The target was a host attachment protein from Algoriphagus, possibly a single domain of it: METKENKKLGVWMDQSHAFLISCENHQASLLEEVESPVESMVRYPGETDSKIRVGSTHAASNNEIKTNHIHQEQVKRYFSLLEDKLAGYDEILLSGPGVLKTQFLKQISSNKAFSKVKVHTVDADKMTSNQLLAFVKNHFS

The starting binder was a nanobody of 115 residues, numbered here sequentially along the chain: EVQLVESGGGLVQTGDSLRLSCAASGSNVRLYRGAWFRQAPGKQRELVARVRSNGSIEYADFAKVRFTISRDTAKQTVYLQMSSLRPEDTAVYYCAVRYLFEPYWGQGTQVTVSS

The two are predicted to dock like this:
């Protein structure tokens, strides 16, 4: 008879946020939302007026280099935050749109703390909250 | 289902302070995000202040000196401390939280500042 508890976690993630959904006793529930530091790197309302470029033809190239470097650092922070939250689970579902979850999977695959963790990736566009909870529950049932 | 209950509004004088409270309830609800919006008569609803899940805070320009948003996750409550109130702060103040993809709104609490 199996004696260990199998801890299961569903993750839906995109560039803006990740939802961590526990699955216990055939019930899925939101455990935590992790907000991405990557969101809104380009602009926020009220911050964009300094882009008036009268007499400045070189600002674009410097902004592109700074923006790219800031983006890479923020993605690393986002993944590090998520990695800390996923520690201790036996099975993980990574879901969400696009390639971000695949990039995250690549990072955790190189971490020995996750060497025994069963990880599945599934493409999943934004859905209703009830659909997301059901999606996670159904995956682990 | 998430339920939000606002309190603390009322009629006050210019220069007074008020503290608005927004209590959230519901199964497995945690206030990872909380926000206050306001809507004056004939105006569009506008952000006053927001607390993000990581604890960072965003204020509208009119609020960043005079208002303070905070949260107590143990009590599932978001607060808005308003100081140095002015007649232009008169509005219905709404609490908002987000659970997964969906926003939830309170019923609103009236704040009226007389000159």
């Amino acid at each position: 008879m199996e004696t260990k508890e199998n801890k299961k976690l569903g993750v839906w993630m995109d560039q803006s946020h990740a939802f961590l959904i526990s699955c216990e006793n055939h019930q899925a529930s939101l455990l935590e939302e992790v907000e991405s530091p990557v969101e809104s790197m380009v602009r926020y309302p009220g911050e964009t007026d300094s882009k008036i470029r009268v007499g400045s033809t070189h600002a674009a190239s410097n902004n592109e280099i700074k923006t790219n470097h800031i983006h890479q650092e923020q993605v690393k922070r986002y993944f590090s935050l998520l990695e800390d939250k996923l520690a201790g689970y036996d099975e993980i579902l990574l879901s969400g749109p696009g390639v971000l979850k695949t990039q995250f999977l690549k990072q955790i695959s190189s971490n020995k703390a996750f060497s025994k963790v069963k990880v599945h990736t599934v493409d999943a566009d934004k859905m209703t909250s009830n659909q997301l909870l059901a999606f996670v529950k159904n995956h682990f049932s | 289902e998430v339920q939000l209950v606002e309190s603390g509004g009322g009629l006050v004088q210019t220069g007074d302070s008020l503290r608005l409270s927004c209590a959230a309830s519901g199964s497995n609800v945690r206030l990872y995000r909380g926000a206050w919006f306001r809507q004056a008569p004939g105006k569009q609803r506008e952000l006053v202040a927001r607390v993000r899940s990581n604890g960072s805070i965003e204020y509208a320009d009119f609020a960043k000196v005079r208002f303070t948003i905070s949260r107590d996750t143990a009590k599932q409550t978001v607060y808005l401390q308003m100081s140095s109130l002015r007649p232009e702060d008169t509005a219905v103040y709404y609490c908002a939280v987000r659970y997964l993809f969906e926003p939830y709104w309170g019923q609103g609490t009236q704040v009226t500042v007389s000159s």

The site considered here included a stretch of target strands bearing hydrophobic side chains (Trp12, Phe19, Ile21, Leu30), along with His17 and the acidic Glu32, Glu33 and Glu35. It also took in the loop from Val42 to Glu47, and a segment running from Lys126 into the helix that holds Ser129, Leu132 and Leu133. Nothing was tested at the bench, so all structures and effects on binding are computed. The starting nanobody could not be placed on the target with confidence.

The first mutant, E102R, was a poorer predicted binder than the starting design. It reversed a charge in the nanobody's CDR3, but with neither version reliably placed, no contact could account for the result.

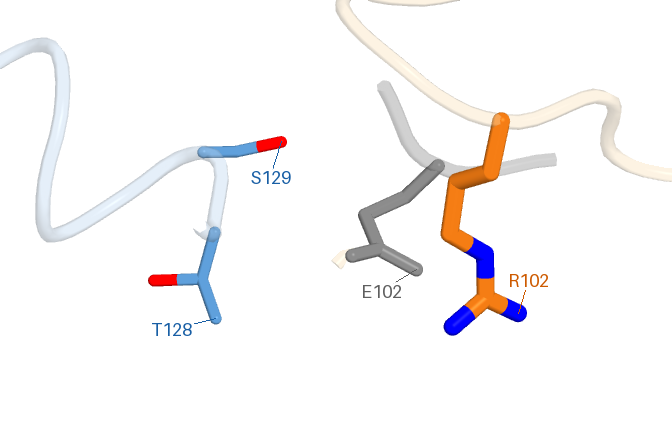
E102R near target Thr128 and Ser129, with the old side chain in gray, the new one in orange and target residues in blue. The close-ups each come from a single predicted structure, whose polar contacts are dashed; the text goes by what most predictions agree on, which may be fewer bonds.

Combining Y32L in CDR1, N54S in CDR2 and R98S in CDR3 left predicted affinity about the same. All three side chains became smaller, and an aromatic ring and a positive charge were removed. The binding mode remained uncertain, so the starting design was kept.

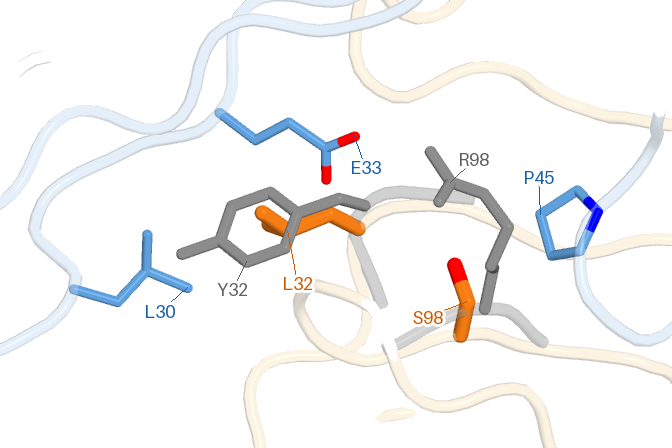
Y32L and R98S near target Leu30, Glu33 and Pro45, with the old binder laid onto the new pose.

With N28R and Y32Q in CDR1 plus L100V and E102F in CDR3, predicted affinity fell. This mutant gained positive charge and had a shorter hydrophobic side chain at position 100. It had no dependable pose to show which change mattered.

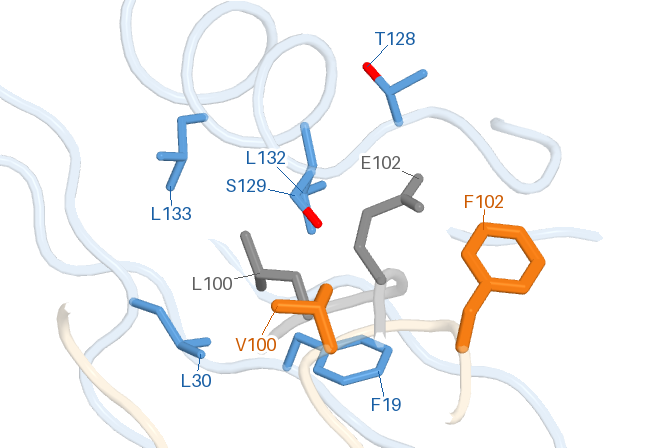
L100V and E102F near target Phe19, Leu30, Ser129 and Leu132.

Four consecutive CDR3 substitutions, Y99F, L100G, F101S and E102L, together had a negative predicted effect. They stripped two large hydrophobic side chains from the middle of the loop, and the glycine may have made it more flexible. Again, no trustworthy contacts were available to explain the outcome.

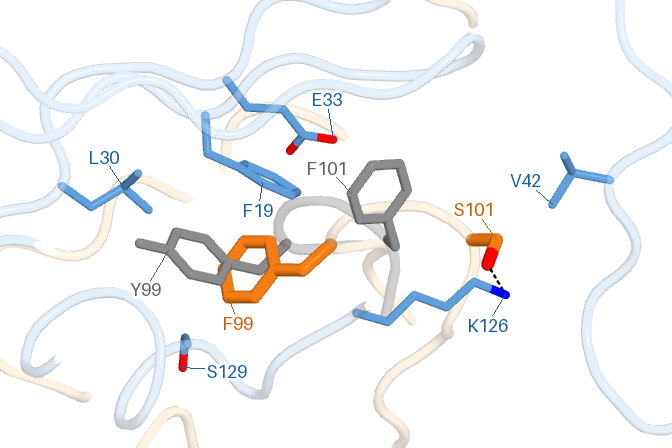
F101S and Y99F near target Phe19, Leu30, Lys126 and Ser129, with the old binder laid onto the new pose.

F101I alone was inferior to the starting design by the score. Isoleucine kept this CDR3 position hydrophobic but replaced a flat ring with a smaller, branched group. Although the pose was unresolved, the result suggested that hydrophobicity was not all the position needed.

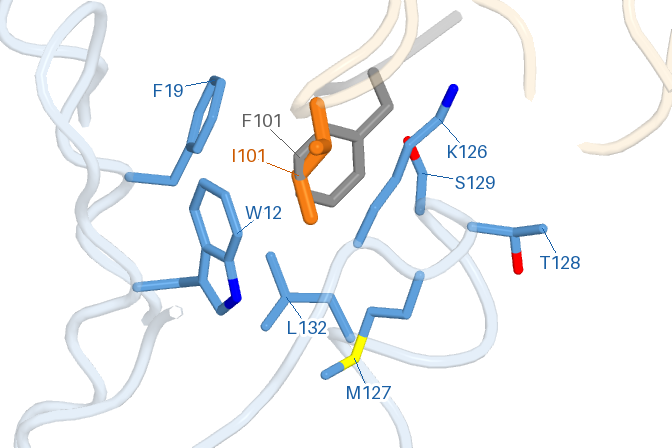
F101I near target Trp12, Phe19, Lys126 and Leu132.

Predicted affinity was lower for the mutant carrying R52E in CDR2 with R98D and L100I in CDR3. Turning two arginines into acids could be unfavorable near a surface rich in glutamates, but without a credible complex this was only a conjecture.

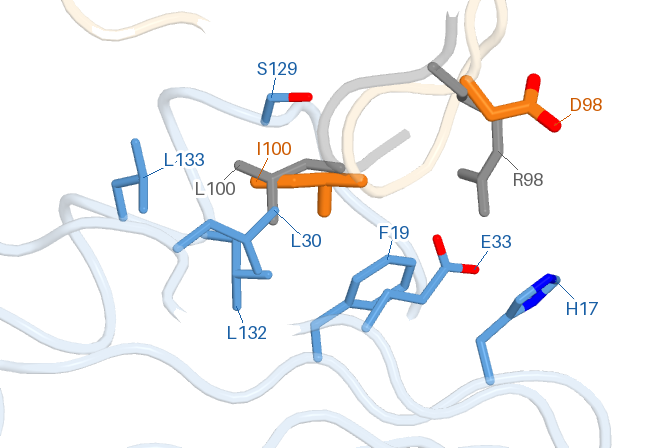
L100I and R98D near target His17, Phe19, Leu30 and Glu33.

F101N gave a poorer predicted binder than the starting design, and its placement was just as uncertain. A small polar amide had now failed to stand in for Phe101, as had an aliphatic group, which pointed to a preference for the phenyl ring.

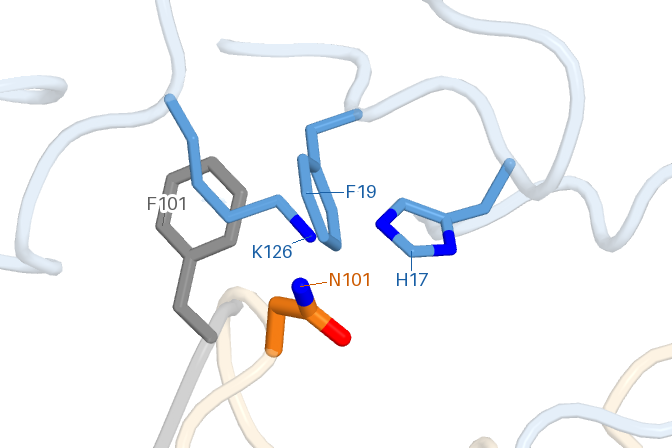
F101N near target His17, Phe19 and Lys126, with the old binder laid onto the new pose.

L100F raised predicted affinity and became the best design so far. The leucine version had no reliable pose, whereas the new CDR3 phenylalanine settled against target Phe19, Ile21, Leu30, Ser129, Leu132 and Leu133. These residues formed a largely hydrophobic patch where the strands met the helix. A broad, rigid ring probably covered it more fully than leucine could, and as the only substitution it could take the credit.

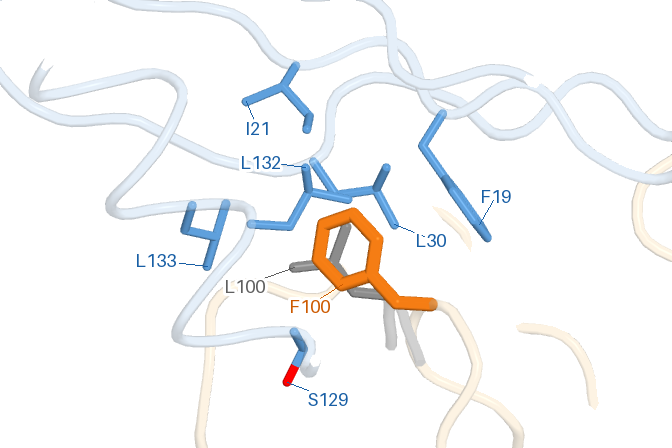
L100F among target Phe19, Ile21, Leu30, Ser129, Leu132 and Leu133.

On this new background, the predicted effect of E102Y was negative. The nanobody's Glu102 had formed a hydrogen bond with target Ser129, and with tyrosine in its place the model no longer found a convincing pose. Ser129 lay at the start of a helix, a setting that often suits a carboxylate. Such a preference would also fit the earlier result with arginine and the mixed mutants containing phenylalanine or leucine here.

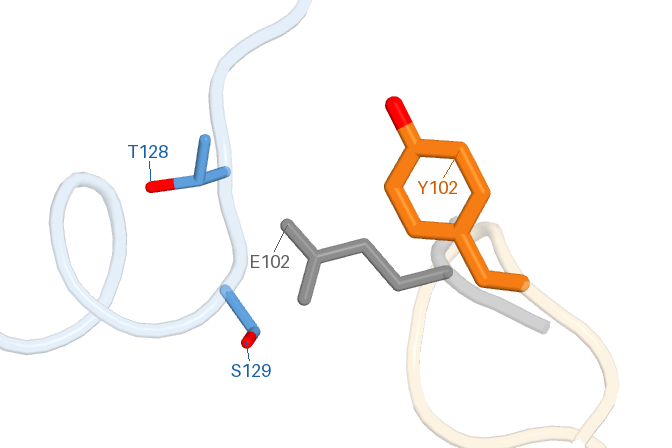
E102Y beside target Thr128 and Ser129.

The CDR2 pair S53A and S56G was superior by the score, and both were carried forward alongside Phe100. Ser53 had made a hydrogen bond to target Glu35. Ala53 instead rested against Glu33 and Glu35, with a backbone hydrogen bond to the latter, so the hydroxyl appeared dispensable. Position 56 had no lasting contact with the target in either form, while the nanobody's Glu102 gained a hydrogen bond to the backbone of target Ser129. The contributions of the two substitutions could not be separated.

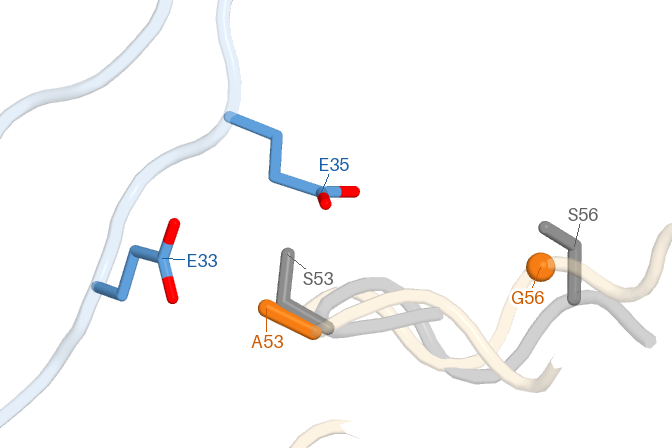
S53A and S56G, with target Glu33 and Glu35.

Predicted affinity rose when Y32F in CDR1 was added together with R98V and P103Y in CDR3, making this the best design so far. Tyr32 had not engaged the target consistently, but Phe32 lay against Leu30, Glu32 and Glu33. Arg98 gave up a hydrogen bond to target His17, and its replacement, valine, touched Tyr44. Tyr103 reached target Tyr44 and Pro45, where the proline had made no stable contact.

Elsewhere, the nanobody's Arg30 and the backbone of its Asn54 gained hydrogen bonds to the target's Leu31 backbone and Glu35, respectively. The salt bridge from binder Arg33 to Glu35 was lost, as was the bond from Glu102 to the Ser129 backbone. The added nonpolar packing plausibly helped outweigh these losses.

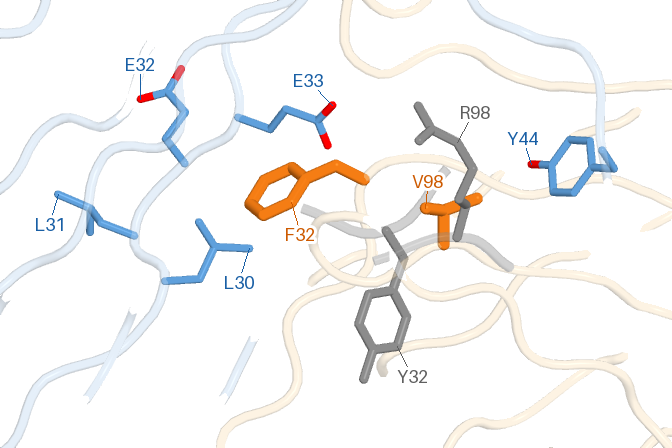
Y32F and R98V near target Leu30, Glu32, Glu33 and Tyr44, with the old binder laid onto the new pose.

The mutant with R50M and R52Q in CDR2 and Y99S and F101W in CDR3 was a much poorer predicted binder than the best design so far. Arg50 had formed a salt bridge with target Glu47 and a hydrogen bond to the Val42 backbone, whereas methionine offered only packing against Tyr44. Gln52 stayed beside Glu35 but lacked arginine's complementary charge. Ser99 merely grazed Leu30 and Ser129, on which the tyrosine had rested.

Trp101 kept the phenylalanine's contacts with target Trp12, Phe19 and Lys126 and added Met127 and Leu132. However, neighboring Phe100 lost touch with Ile21, so the larger ring may have displaced the loop. Any of these changes could have contributed.

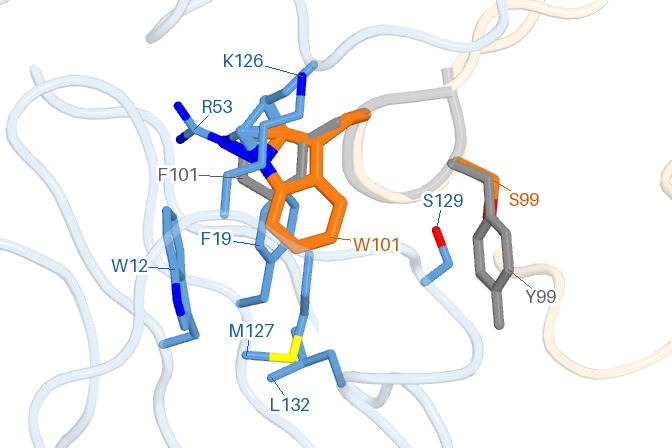
F101W and Y99S near target Trp12, Phe19, Lys126, Ser129 and Leu132.

L31V and G34A in CDR1, with A96M and Y103V in CDR3, had a positive predicted effect, and all four were retained. The direct contacts explained little. Position 31 still had no persistent partner, position 34 still only brushed target Tyr44, and Met96 met Tyr44 as alanine had. Val103 kept Pro45 but lost Tyr44, which binder Val98 also left.

New packing appeared around the substitutions, with the nanobody's Arg33 against target Glu33, framework Phe37 against Gly46, and Arg50 against Tyr44. A longer side chain at 96 and a smaller one at 103 may have let the target loop sit more snugly.

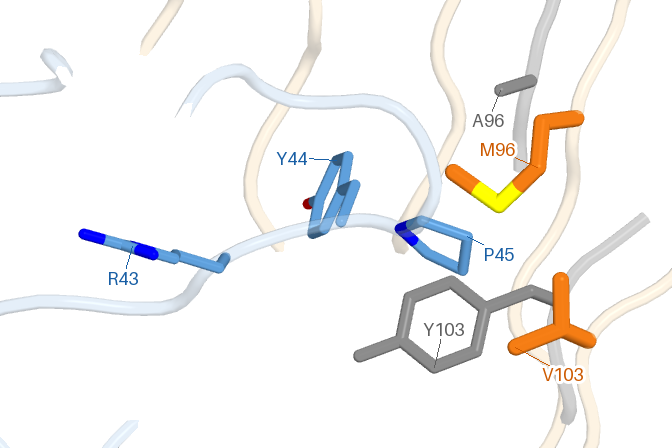
Y103V and A96M beside target Arg43, Tyr44 and Pro45.

Predicted affinity fell steeply with F32L, R52P and F100W, one substitution in each CDR, and the complex could no longer be modelled with confidence. Phe32 had covered target Leu30, Glu32 and Glu33, Arg52 had formed a salt bridge with Glu35, and Phe100 had occupied the hydrophobic patch. Leucine offered less surface, proline removed the charge and constrained the backbone, and tryptophan may have been too bulky. The individual costs remained unknown.

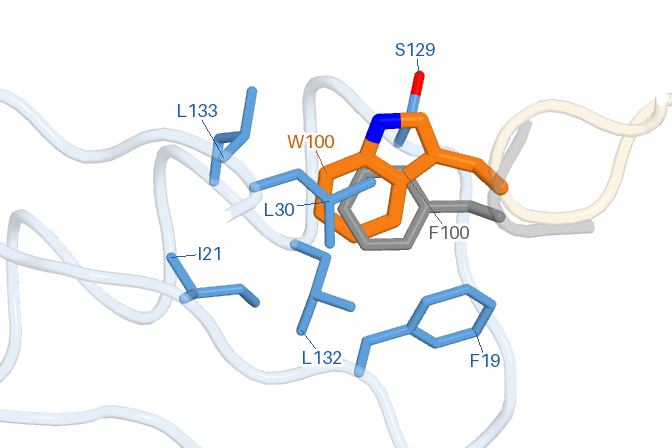
F100W among target Phe19, Ile21, Leu30, Ser129, Leu132 and Leu133.

F32A in CDR1, combined with M96Q and V103L in CDR3, was inferior by the score to the best design so far. Ala32 only skimmed target Glu33, leaving behind the ring's contacts with Leu30 and Glu32. Gln96 lost the methionine's hold on Tyr44, and Leu103 lost the valine's on Pro45. Binder Arg30 gained packing against target Leu31, but Ala35 and Phe37 came away from the Tyr44 loop. The pattern suggested a general loosening of nonpolar contact.

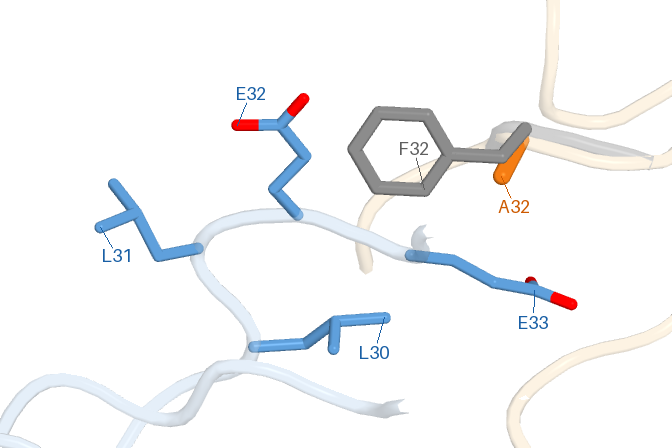
F32A near target Leu30, Leu31, Glu32 and Glu33.

With A53Y and N54Y in CDR2 and F101W in CDR3, predicted affinity was far lower. Tyr53 lay against target Glu32, whereas alanine had met Glu33. Tyr54 made only glancing contact with Glu33 and Val34, in place of asparagine's light touch on Glu35. Trp101 again extended to Met127 and Leu132, but binder Glu102 lost its packing on Thr128 and Phe37 lost Gly46. The added bulk may have shifted the nanobody, although tryptophan was never tested alone.

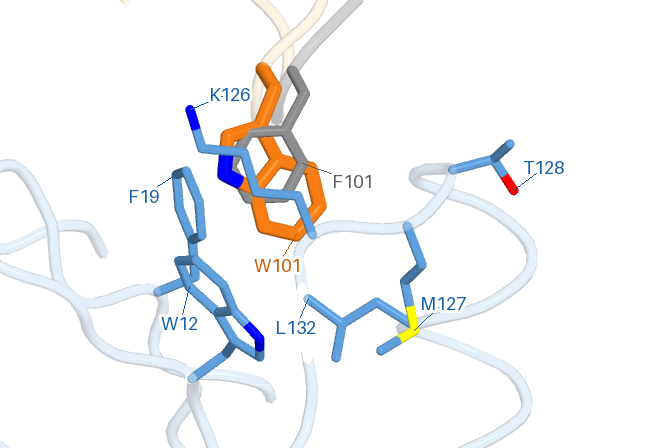
F101W near target Trp12, Phe19, Lys126, Met127, Thr128 and Leu132.

The best design overall carried L31V, Y32F, G34A, S53A, S56G, A96M, R98V, L100F and P103V. It was a far better predicted binder than the start, with an interface modelled at moderate confidence.

Its sequence was: EVQLVESGGGLVQTGDSLRLSCAASGSNVRVFRAAWFRQAPGKQRELVARVRANGGIEYADFAKVRFTISRDTAKQTVYLQMSSLRPEDTAVYYCMVVYFFEVYWGQGTQVTVSS

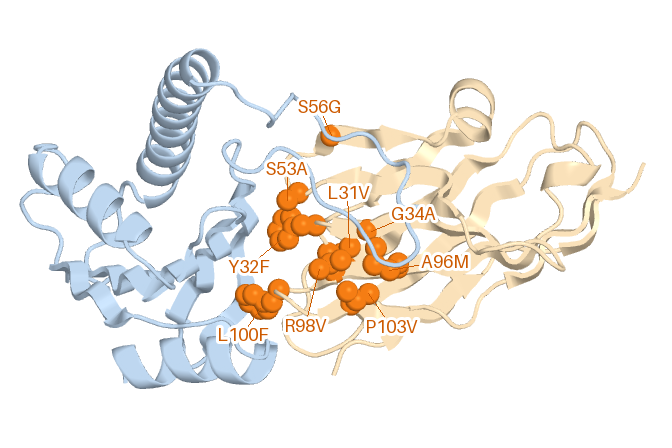
The final complex, with the target in pale blue, the binder in pale orange and side chains that differ from the start as orange spheres.

For this target, the predictions favored a CDR3 that placed Phe100 on the hydrophobic patch between the strands and the helix, the only gain traced to a single substitution. Beside it they favored Phe101 against target Trp12, Phe19 and Lys126, and Glu102 hydrogen bonded to Ser129. The best design also laid Tyr99 and Phe32 against target Leu30, kept a small residue at 53, and met the Tyr44 loop with nonpolar Ala35, Phe37, Met96 and Val103. Its Arg33, Arg50 and Arg52 paired with target Glu33, Glu47 and Glu35, respectively.

The predictions argued most directly against isoleucine or asparagine at binder position 101 and arginine or tyrosine at 102. Less certainly, because the changes came in groups, they disfavored tryptophan at 100 or 101, shrinking the rings at 32 or 99, tyrosines at 53 and 54, and removing the CDR2 arginines that faced the target's glutamates.